The surface this nanobody covers on its target, a bacterial CdiI immunity protein domain, is a stretch of helix and the loop that follows it, plus a little of the N-terminal region. It offers exposed aromatic rings and a methionine, flanked by arginines.

Target sequence: MTPVEIEDLRQFFGAYFHQDWCLDANEPDQIVQQYLSEGRSLKELTRLALLIEKYAELMDDDSALERALFSDLWCYYMPSADGLAAHAWLRHVASLLKATK

Starting nanobody: QVQLQESGGGLVQPGGSLRLSCAASGSTSNIVMMGWYRQDPGKGRELVALIFDNGKAIYAGSVKGRFTISRDNAKNTVYLEMSSLKPEDTAVYYCNAFKPPSEDYMEEFWGQGTQVTVSS

Here is the predicted structure of the unmutated complex.
């Protein structure tokens, strides 16, 4: 992925799933809903969802992908602590971003 | 560079307890996260517990309530107190750490592993 694509993912994951994200929400889905509530365009949401899907395909191993979310994207949420595979969580987030009605 | 050295592994009976230690040496002043993963032969590494530099701890569901992670910043050491050990806790336990990079990505470090065996 390009540096611009990584920066766009960081603007989402690093900013919203920051070190203290649990002060803003009880569950990760509430963070995604907060992002959605901030007046995002359909084009913006579609692009982010596609970047998330592209990023998830870079690695086959869920544990490696979870560590990469932290190391590359500065995401402090660890899906495995909730019993979720990182690929499944990322597909879920992408589906939420695409479900604009 | 960061070097991670695990200790405290061994053989224990079911229901027993162990304390793992991981000492970090080298350029350790800005380690933002340390923790433990475990691995069975032929499988990927599984999260056990993590602790961030602000003291927040995260646990895998399978160990929650039985394991406690703690960090001594003065010694650059992380501990894993394991209690109520089960045969399924048998694995090689790896210490893991991250530093902020001088560039875009955090640097990841691993220890060499310590064997924990839970068996009668």
């Amino acid at each position: 992925m390009t540096p611009v694509e990584i920066e766009d993912l960081r603007q989402f994951f690093g900013a919203y799933f920051h070190q203290d994200w649990c002060l803003d929400a009880n569950e990760p889905d509430q963070i995604v809903q907060q992002y959605l509530s901030e007046g995002r365009s359909l084009k913006e949401l579609t692009r982010l969802a596609l970047l998330i899907e592209k990023y998830a395909e870079l690695m086959d191993d869920d544990s490696a992908l979870e560590r990469a979310l932290f190391s590359d994207l500065w995401c402090y949420y660890m899906p495995s602590a909730d019993g979720l595979a990182a690929h499944a969580w990322l597909r879920h987030v992408a589906s939420l971003l695409k479900a604009t009605k | 560079q960061v070097q991670l050295q695990e200790s405290g592994g061994g053989l224990v009976q079911p229901g027993g307890s162990l304390r793992l230690s991981c000492a970090a040496s080298g350029s350790t002043s800005n380690i933002v996260m340390m923790g433990w993963y475990r691995q069975d032969p032929g499988k990927g590494r599984e999260l056990v517990a993590l602790i961030f530099d602000n003291g927040k701890a995260i646990y895998a569901g399978s160990v929650k309530g039985r394991f406690t992670i703690s960090r001594d910043n003065a010694k650059n050491t992380v501990y894993l107190e394991m209690s109520s050990l089960k045969p399924e806790d048998t694995a090689v336990y790896y210490c893991n750490a991250f530093k902020p990079p001088s560039e875009d990505y955090m640097e990841e470090f691993w220890g060499q592993g310590t064997q924990v065996t839970v068996s009668s």

Residues are numbered sequentially along each chain, not by an antibody scheme. All structures here are models, and every binding outcome is a prediction drawn from the modeled interface, not a measurement.

At the start, the target's Phe70 is surrounded by the binder's Val32, Met33, Phe52, Phe98 and Met106. The target's Arg67 lies against framework residues Tyr37 and Trp110 and forms a salt bridge with the binder's Glu108. Each mutant is built on the current lead and compared with it.

Upon mutating Ile58 to Val and Asp104 to Leu, the complex is predicted to form more readily. In CDR2, the smaller Val58 keeps the contact with the target's Met78. In CDR3, Asp104 has a salt bridge and a backbone hydrogen bond to the target's Arg10, whereas leucine only grazes Arg10 and Trp74. An exposed salt bridge may be worth little once the cost of shedding water is paid, though neither mutation can be credited alone. Both go into the current lead.

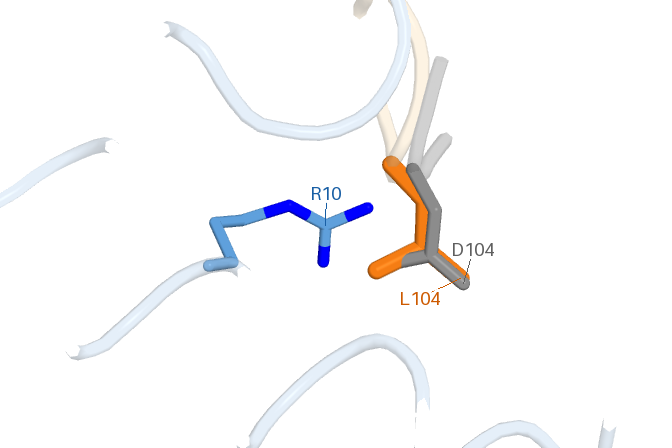
Asp104 to Leu beside the target's Arg10, with the old side chain gray, the new one orange and target residues blue. Here and below, any dashes link polar atoms that lie close in one sampled model; the description keeps to bonds found in a majority of the models.

For Leu50 to Arg with Leu104 to Gly, the predicted verdict is a severely impaired binder. Leu50 in CDR2 rests against the target's Met78, and the mutant has no reliable docked position. A charge probably suits that greasy contact badly, while glycine may loosen CDR3.

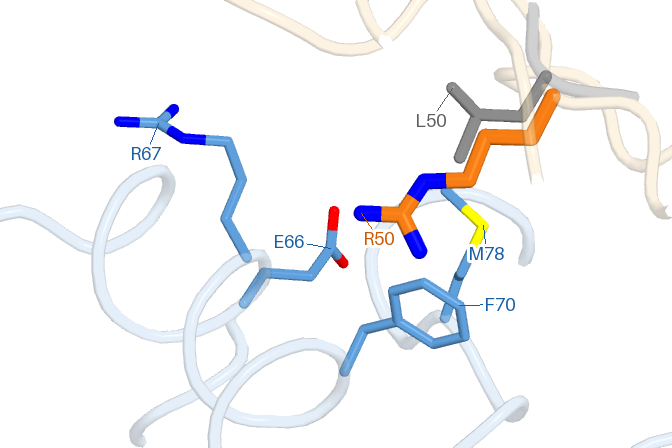
Leu50 to Arg, with the target's Glu66, Arg67, Phe70 and Met78.

The modeled affinity conferred by Met33 to Tyr and Asp53 to Tyr trails that of the current lead by a long way. Met33 in CDR1 touches the target's Phe70, while Asp53 in CDR2 now only brushes its Gln19. The mutant cannot be placed with confidence, perhaps because the added rings crowd the interface.

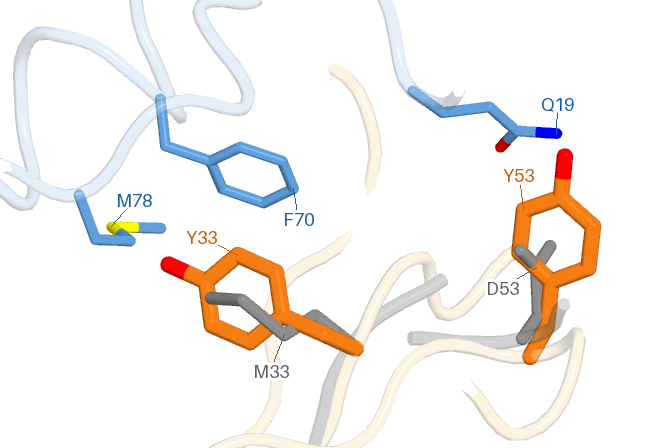
Met33 to Tyr and Asp53 to Tyr laid onto the earlier pose, with the target's Gln19, Phe70 and Met78.

The Tyr105 to Asp change seems, in the model, to hurt badly. This CDR3 tyrosine leans on the target's Asp72, and without it no dependable pose emerges. The likely trouble is that a packing ring is gone and a negative charge now faces another.

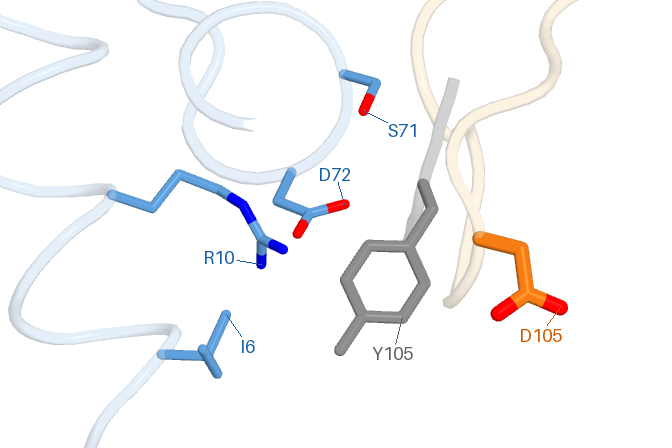
Tyr105 to Asp laid onto the earlier pose, with the target's Ile6, Arg10, Ser71 and Asp72.

Given Phe52 to Asp and Phe98 to Ser, the mutant is expected to fall far short of the current lead. Phe52 in CDR2 spans the target's Phe70, Tyr76 and Met78, and Phe98 in CDR3 covers its Phe70 and Ser71. Docking becomes uncertain, plausibly because small polar groups cannot bury that surface as the rings do.

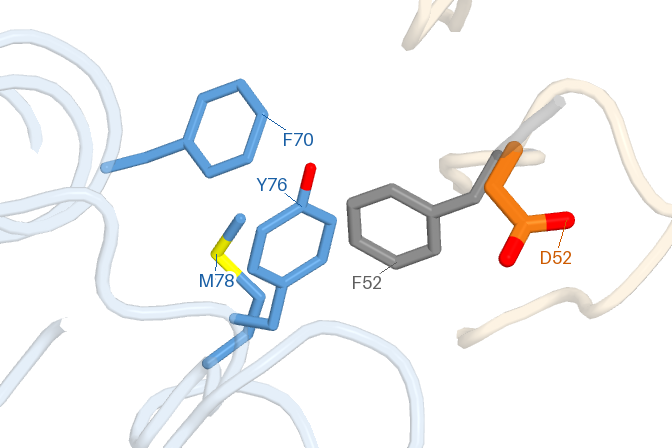
Phe52 to Asp laid onto the earlier pose, with the target's Phe70, Tyr76 and Met78.

The mutant carrying Ala57 to Pro and Pro100 to Arg should, by prediction, bind much more tightly than the current lead. Position 57 in CDR2 makes no lasting target contact either way. In CDR3, Pro100 has none either, but arginine reaches the target's Trp74, where its flat, charged tip could interact favorably with the ring. Meanwhile the binder's Tyr105 leaves the target's Asp72, and Met106 loses a backbone hydrogen bond to Ser71, suggesting that the loop resettles. Pro57 may also help by stiffening CDR2. Both mutations are carried forward.

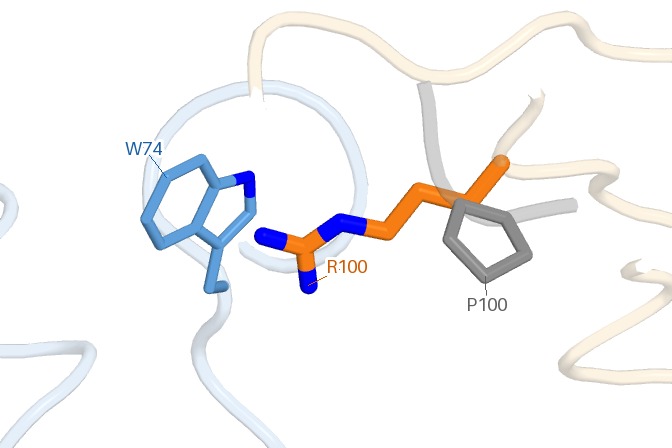
Pro100 to Arg beside the target's Trp74.

Upon changing Leu50 to Ile and Phe52 to Val, the modeled complex forms far less readily. Ile50 still meets the target's Met78, and Val52 still touches Phe70 and Tyr76 but no longer reaches Met78. Both replacements are hydrophobic, so size and shape apparently matter in this part of CDR2 too.

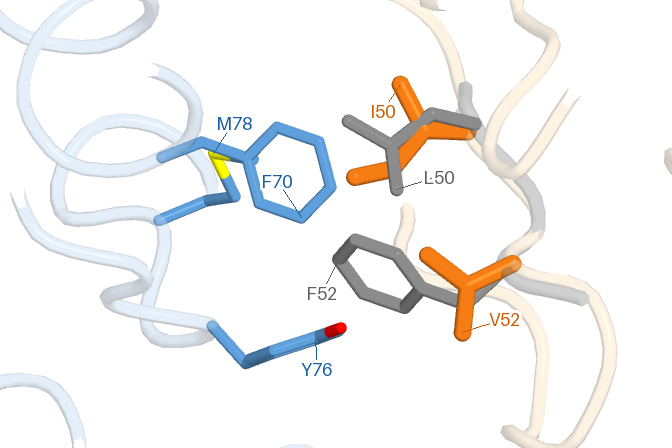
Leu50 to Ile and Phe52 to Val, with the target's Phe70, Tyr76 and Met78.

For Arg100 to Ile, the computed verdict is a greatly impaired binder. Arginine lies against the target's Trp74, while the shorter, branched isoleucine finds no stable partner. Since Pro57 is still present, the current lead evidently depends on arginine's reach, its charge or its effect on the loop.

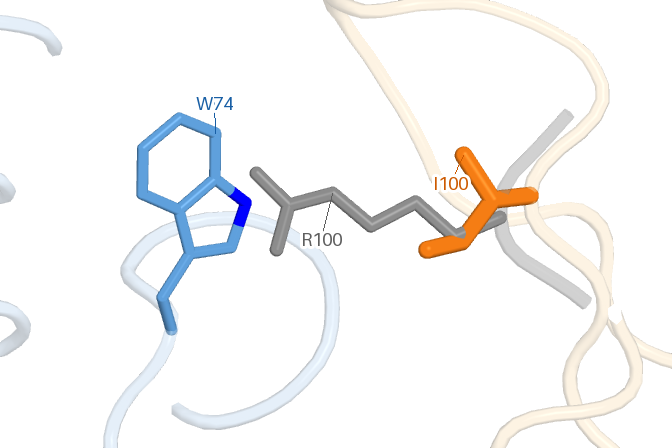
Arg100 to Ile beside the target's Trp74.

The predicted affinity conferred by Asn96 to Tyr and Phe98 to Trp is far below that of the current lead. Asn96, at the base of CDR3, just skims the target's Arg67, and Phe98 now sits against Arg67, Phe70 and Ser71. Enlarging both leaves no credible pose, which could reflect a shortage of room.

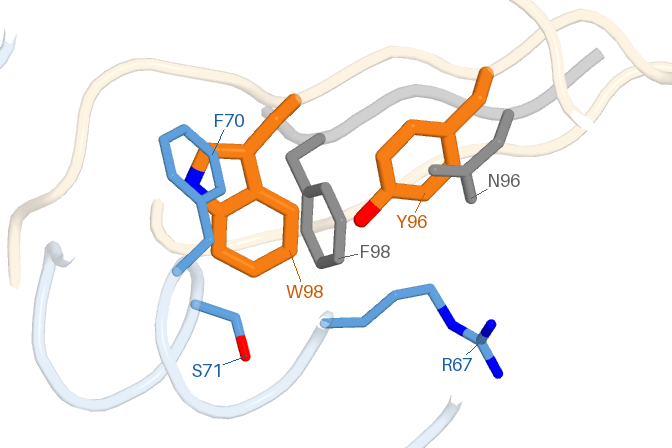
Asn96 to Tyr and Phe98 to Trp, with the target's Arg67, Phe70 and Ser71.

Changing Phe98 to Thr and Arg100 to Tyr appears to do serious harm to predicted binding. The mutant gives up both the ring over the target's Phe70 and the arginine at its Trp74, and the model cannot settle on a placement. Either loss could be responsible.

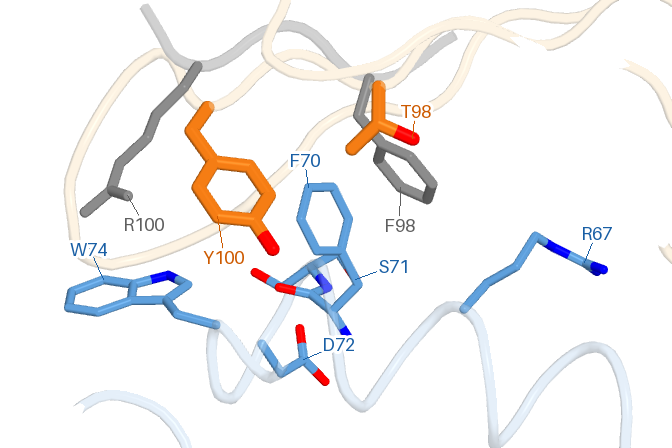
Phe98 to Thr and Arg100 to Tyr laid onto the earlier pose, with target residues including Arg67, Phe70 and Trp74.

Given Thr28 to Val, the mutant is expected to roughly equal the current lead. Neither side chain at this CDR1 position holds a contact with the target, so trading a hydroxyl for a methyl presumably goes unnoticed at the interface. Thr28 stays.

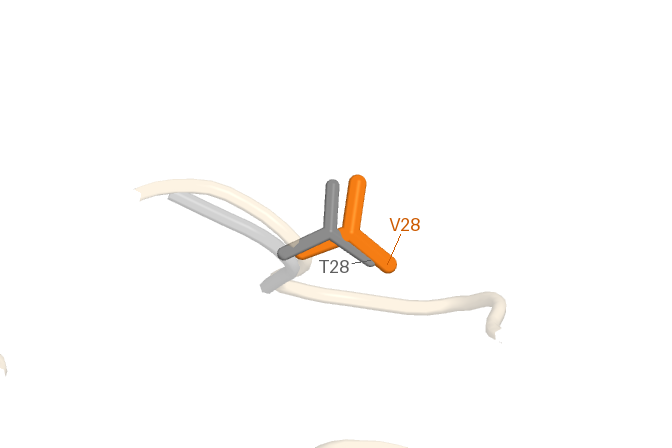
Thr28 to Val, with no target residue close enough to draw.

The mutant with Arg100 to Tyr and Leu104 to Val should bind much less tightly than the current lead, according to the model. Tyrosine makes only glancing contact with the target's Trp74, and valine loses leucine's light touch on its Arg10. This edge of CDR3 seems to slacken, and an aromatic ring is no automatic match for a tryptophan.

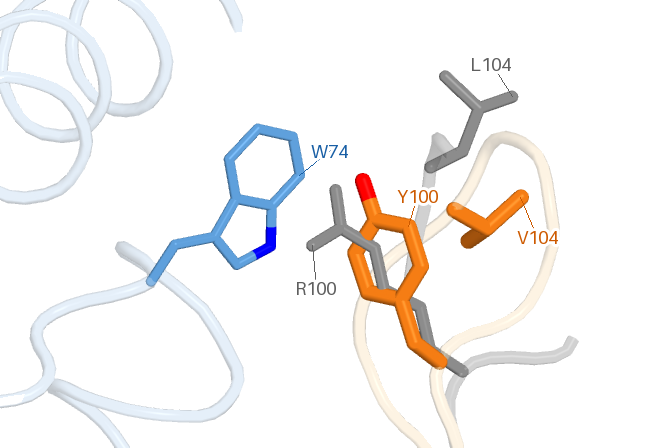
Arg100 to Tyr and Leu104 to Val, with the target's Trp74.

Upon mutating Phe98 to Ile and Arg100 to Leu, the complex is predicted to form much less readily. The contacts with the target's helix and Trp74 give way to an uncertain pose. Aliphatic side chains may lack the flat face and the reach needed here, although the two effects cannot be separated.

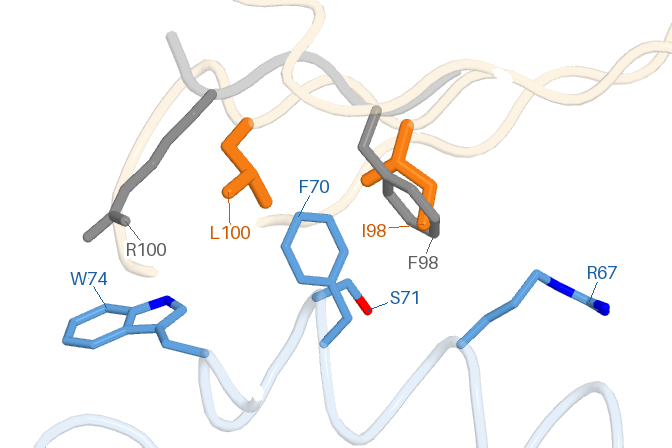
Phe98 to Ile and Arg100 to Leu, with the target's Arg67, Phe70, Ser71 and Trp74.

For Asn96 to Thr, the predicted verdict is an impaired binder. The faint contact with the target's Arg67 disappears. That seems too little to explain the result, so asparagine may also help support the base of CDR3.

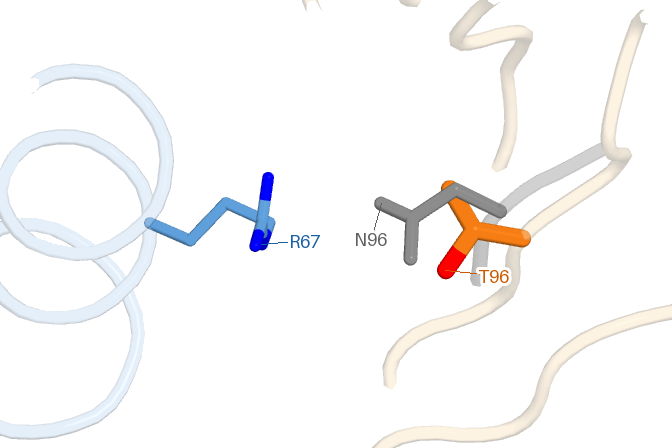
Asn96 to Thr beside the target's Arg67.

The computed affinity conferred by Met33 to Tyr, this time alone, trails that of the current lead. Tyrosine still touches the target's Phe70, so the contacts do not explain the drop. Flexible methionine may simply mold to that ring better.

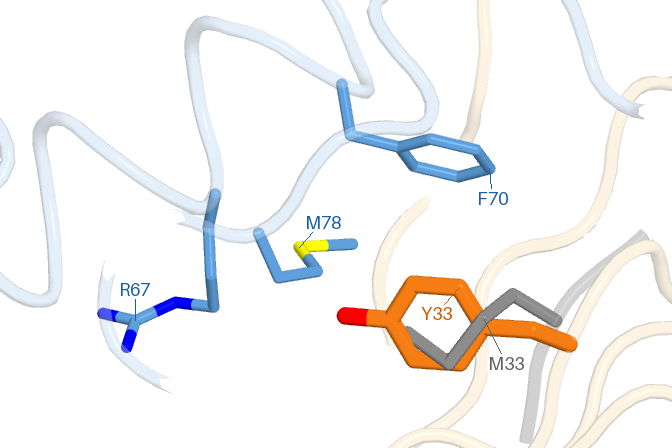
Met33 to Tyr, with the target's Arg67, Phe70 and Met78.

The Asn96 to Tyr change on its own seems to hurt modeled binding severely. Where asparagine fits at the edge of the target's Arg67, tyrosine leaves no trustworthy pose, probably through crowding. This mutation could account for the earlier result with Trp98, so tryptophan's own effect remains unknown.

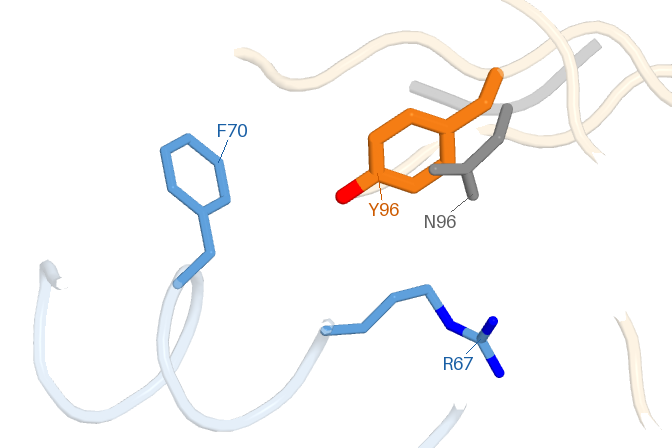
Asn96 to Tyr, with the target's Arg67 and Phe70.

Given Leu50 to Gln and Phe98 to Leu, the mutant is expected to fall well short of the current lead, by a wide margin. A polar amide replaces the binder's hydrophobic contact with the target's Met78, and the ring over Arg67, Phe70 and Ser71 is removed. No convincing placement remains, and either change might be the cause.

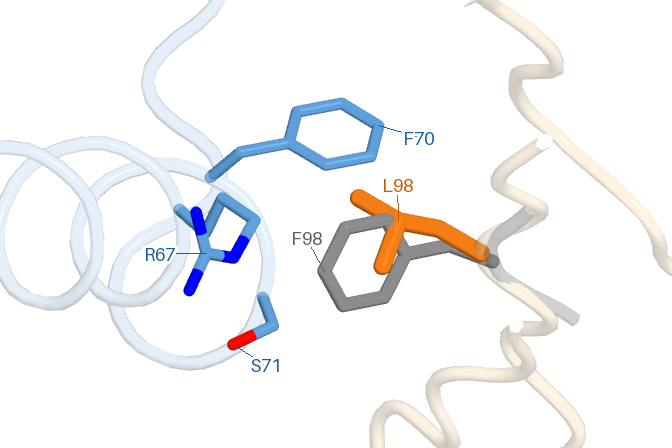
Phe98 to Leu laid onto the earlier pose, with the target's Arg67, Phe70 and Ser71.

The Pro101 to Ile mutant should bind more tightly than the current lead, as modeled. Neither residue has a persistent target contact, but the rest of CDR3 changes. The binder's Leu104 now rests on the target's Trp74 and forms a backbone hydrogen bond to Arg10, while Arg100 comes off Trp74. Removing proline's constraint probably lets the loop sit better. Ile101 is kept.

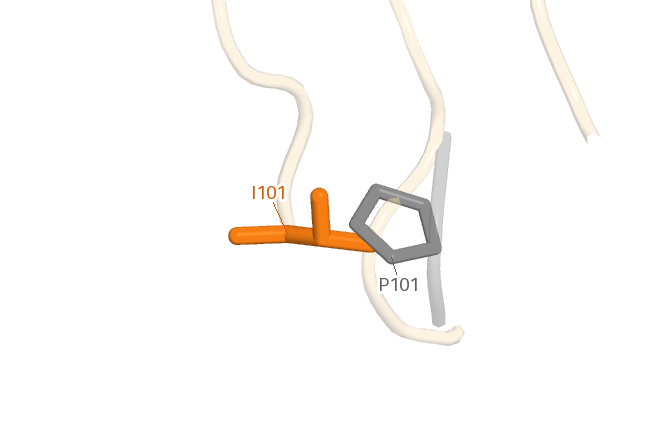
Pro101 to Ile, with no target residue close enough to draw.

That mutant is the best design overall, combining Pro57, Val58, Arg100, Ile101 and Leu104. It has a confidently modeled interface and is predicted to bind far better than the starting nanobody.

Final sequence: QVQLQESGGGLVQPGGSLRLSCAASGSTSNIVMMGWYRQDPGKGRELVALIFDNGKPVYAGSVKGRFTISRDNAKNTVYLEMSSLKPEDTAVYYCNAFKRISELYMEEFWGQGTQVTVSS

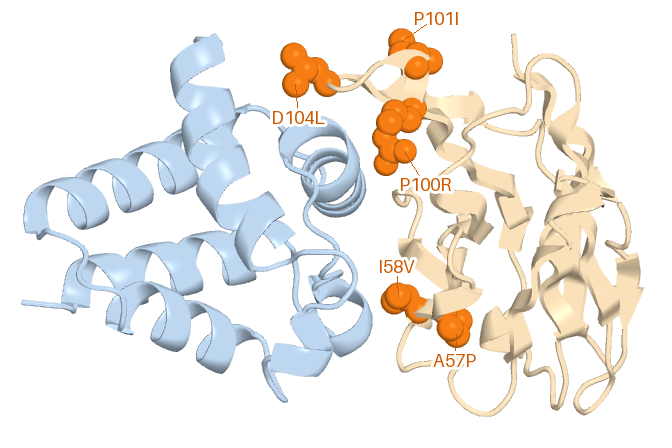
The final complex, with the target pale blue, the binder pale orange and side chains that differ from the start as orange spheres.

The predictions favor a close hydrophobic fit around the target's Phe70, supplied by the binder's Val32, Met33, Phe52, Phe98 and Met106, with Leu50, Phe52 and Val58 covering the target's Met78. Keep flexible methionine at 33, leucine at 50 and phenylalanine at 52 and 98. Every mutant altering 50, 52 or 98 fares much worse, though always with a second mutation present.

The target's Arg67 is served by packing from Tyr37, Phe98 and Trp110 and a salt bridge from Glu108, with a small asparagine preferred nearby at 96. At the margins, the binder's Arg45 makes a backbone hydrogen bond with the target's Ser63, and Asn54 touches its Gln19.

Toward the target's Trp74 and Arg10, the models favor Arg100, Ile101 and Leu104 together. Leucine makes the final contacts, so loop shape may matter as much as any single pairing, and the starting salt bridge to Arg10 appears dispensable. Avoid tyrosine at 33 or 96, isoleucine at 100 and an acid at 105, and be wary of putting polar or shorter side chains against the target's Phe70, Tyr76 and Met78 from positions 50, 52 and 98.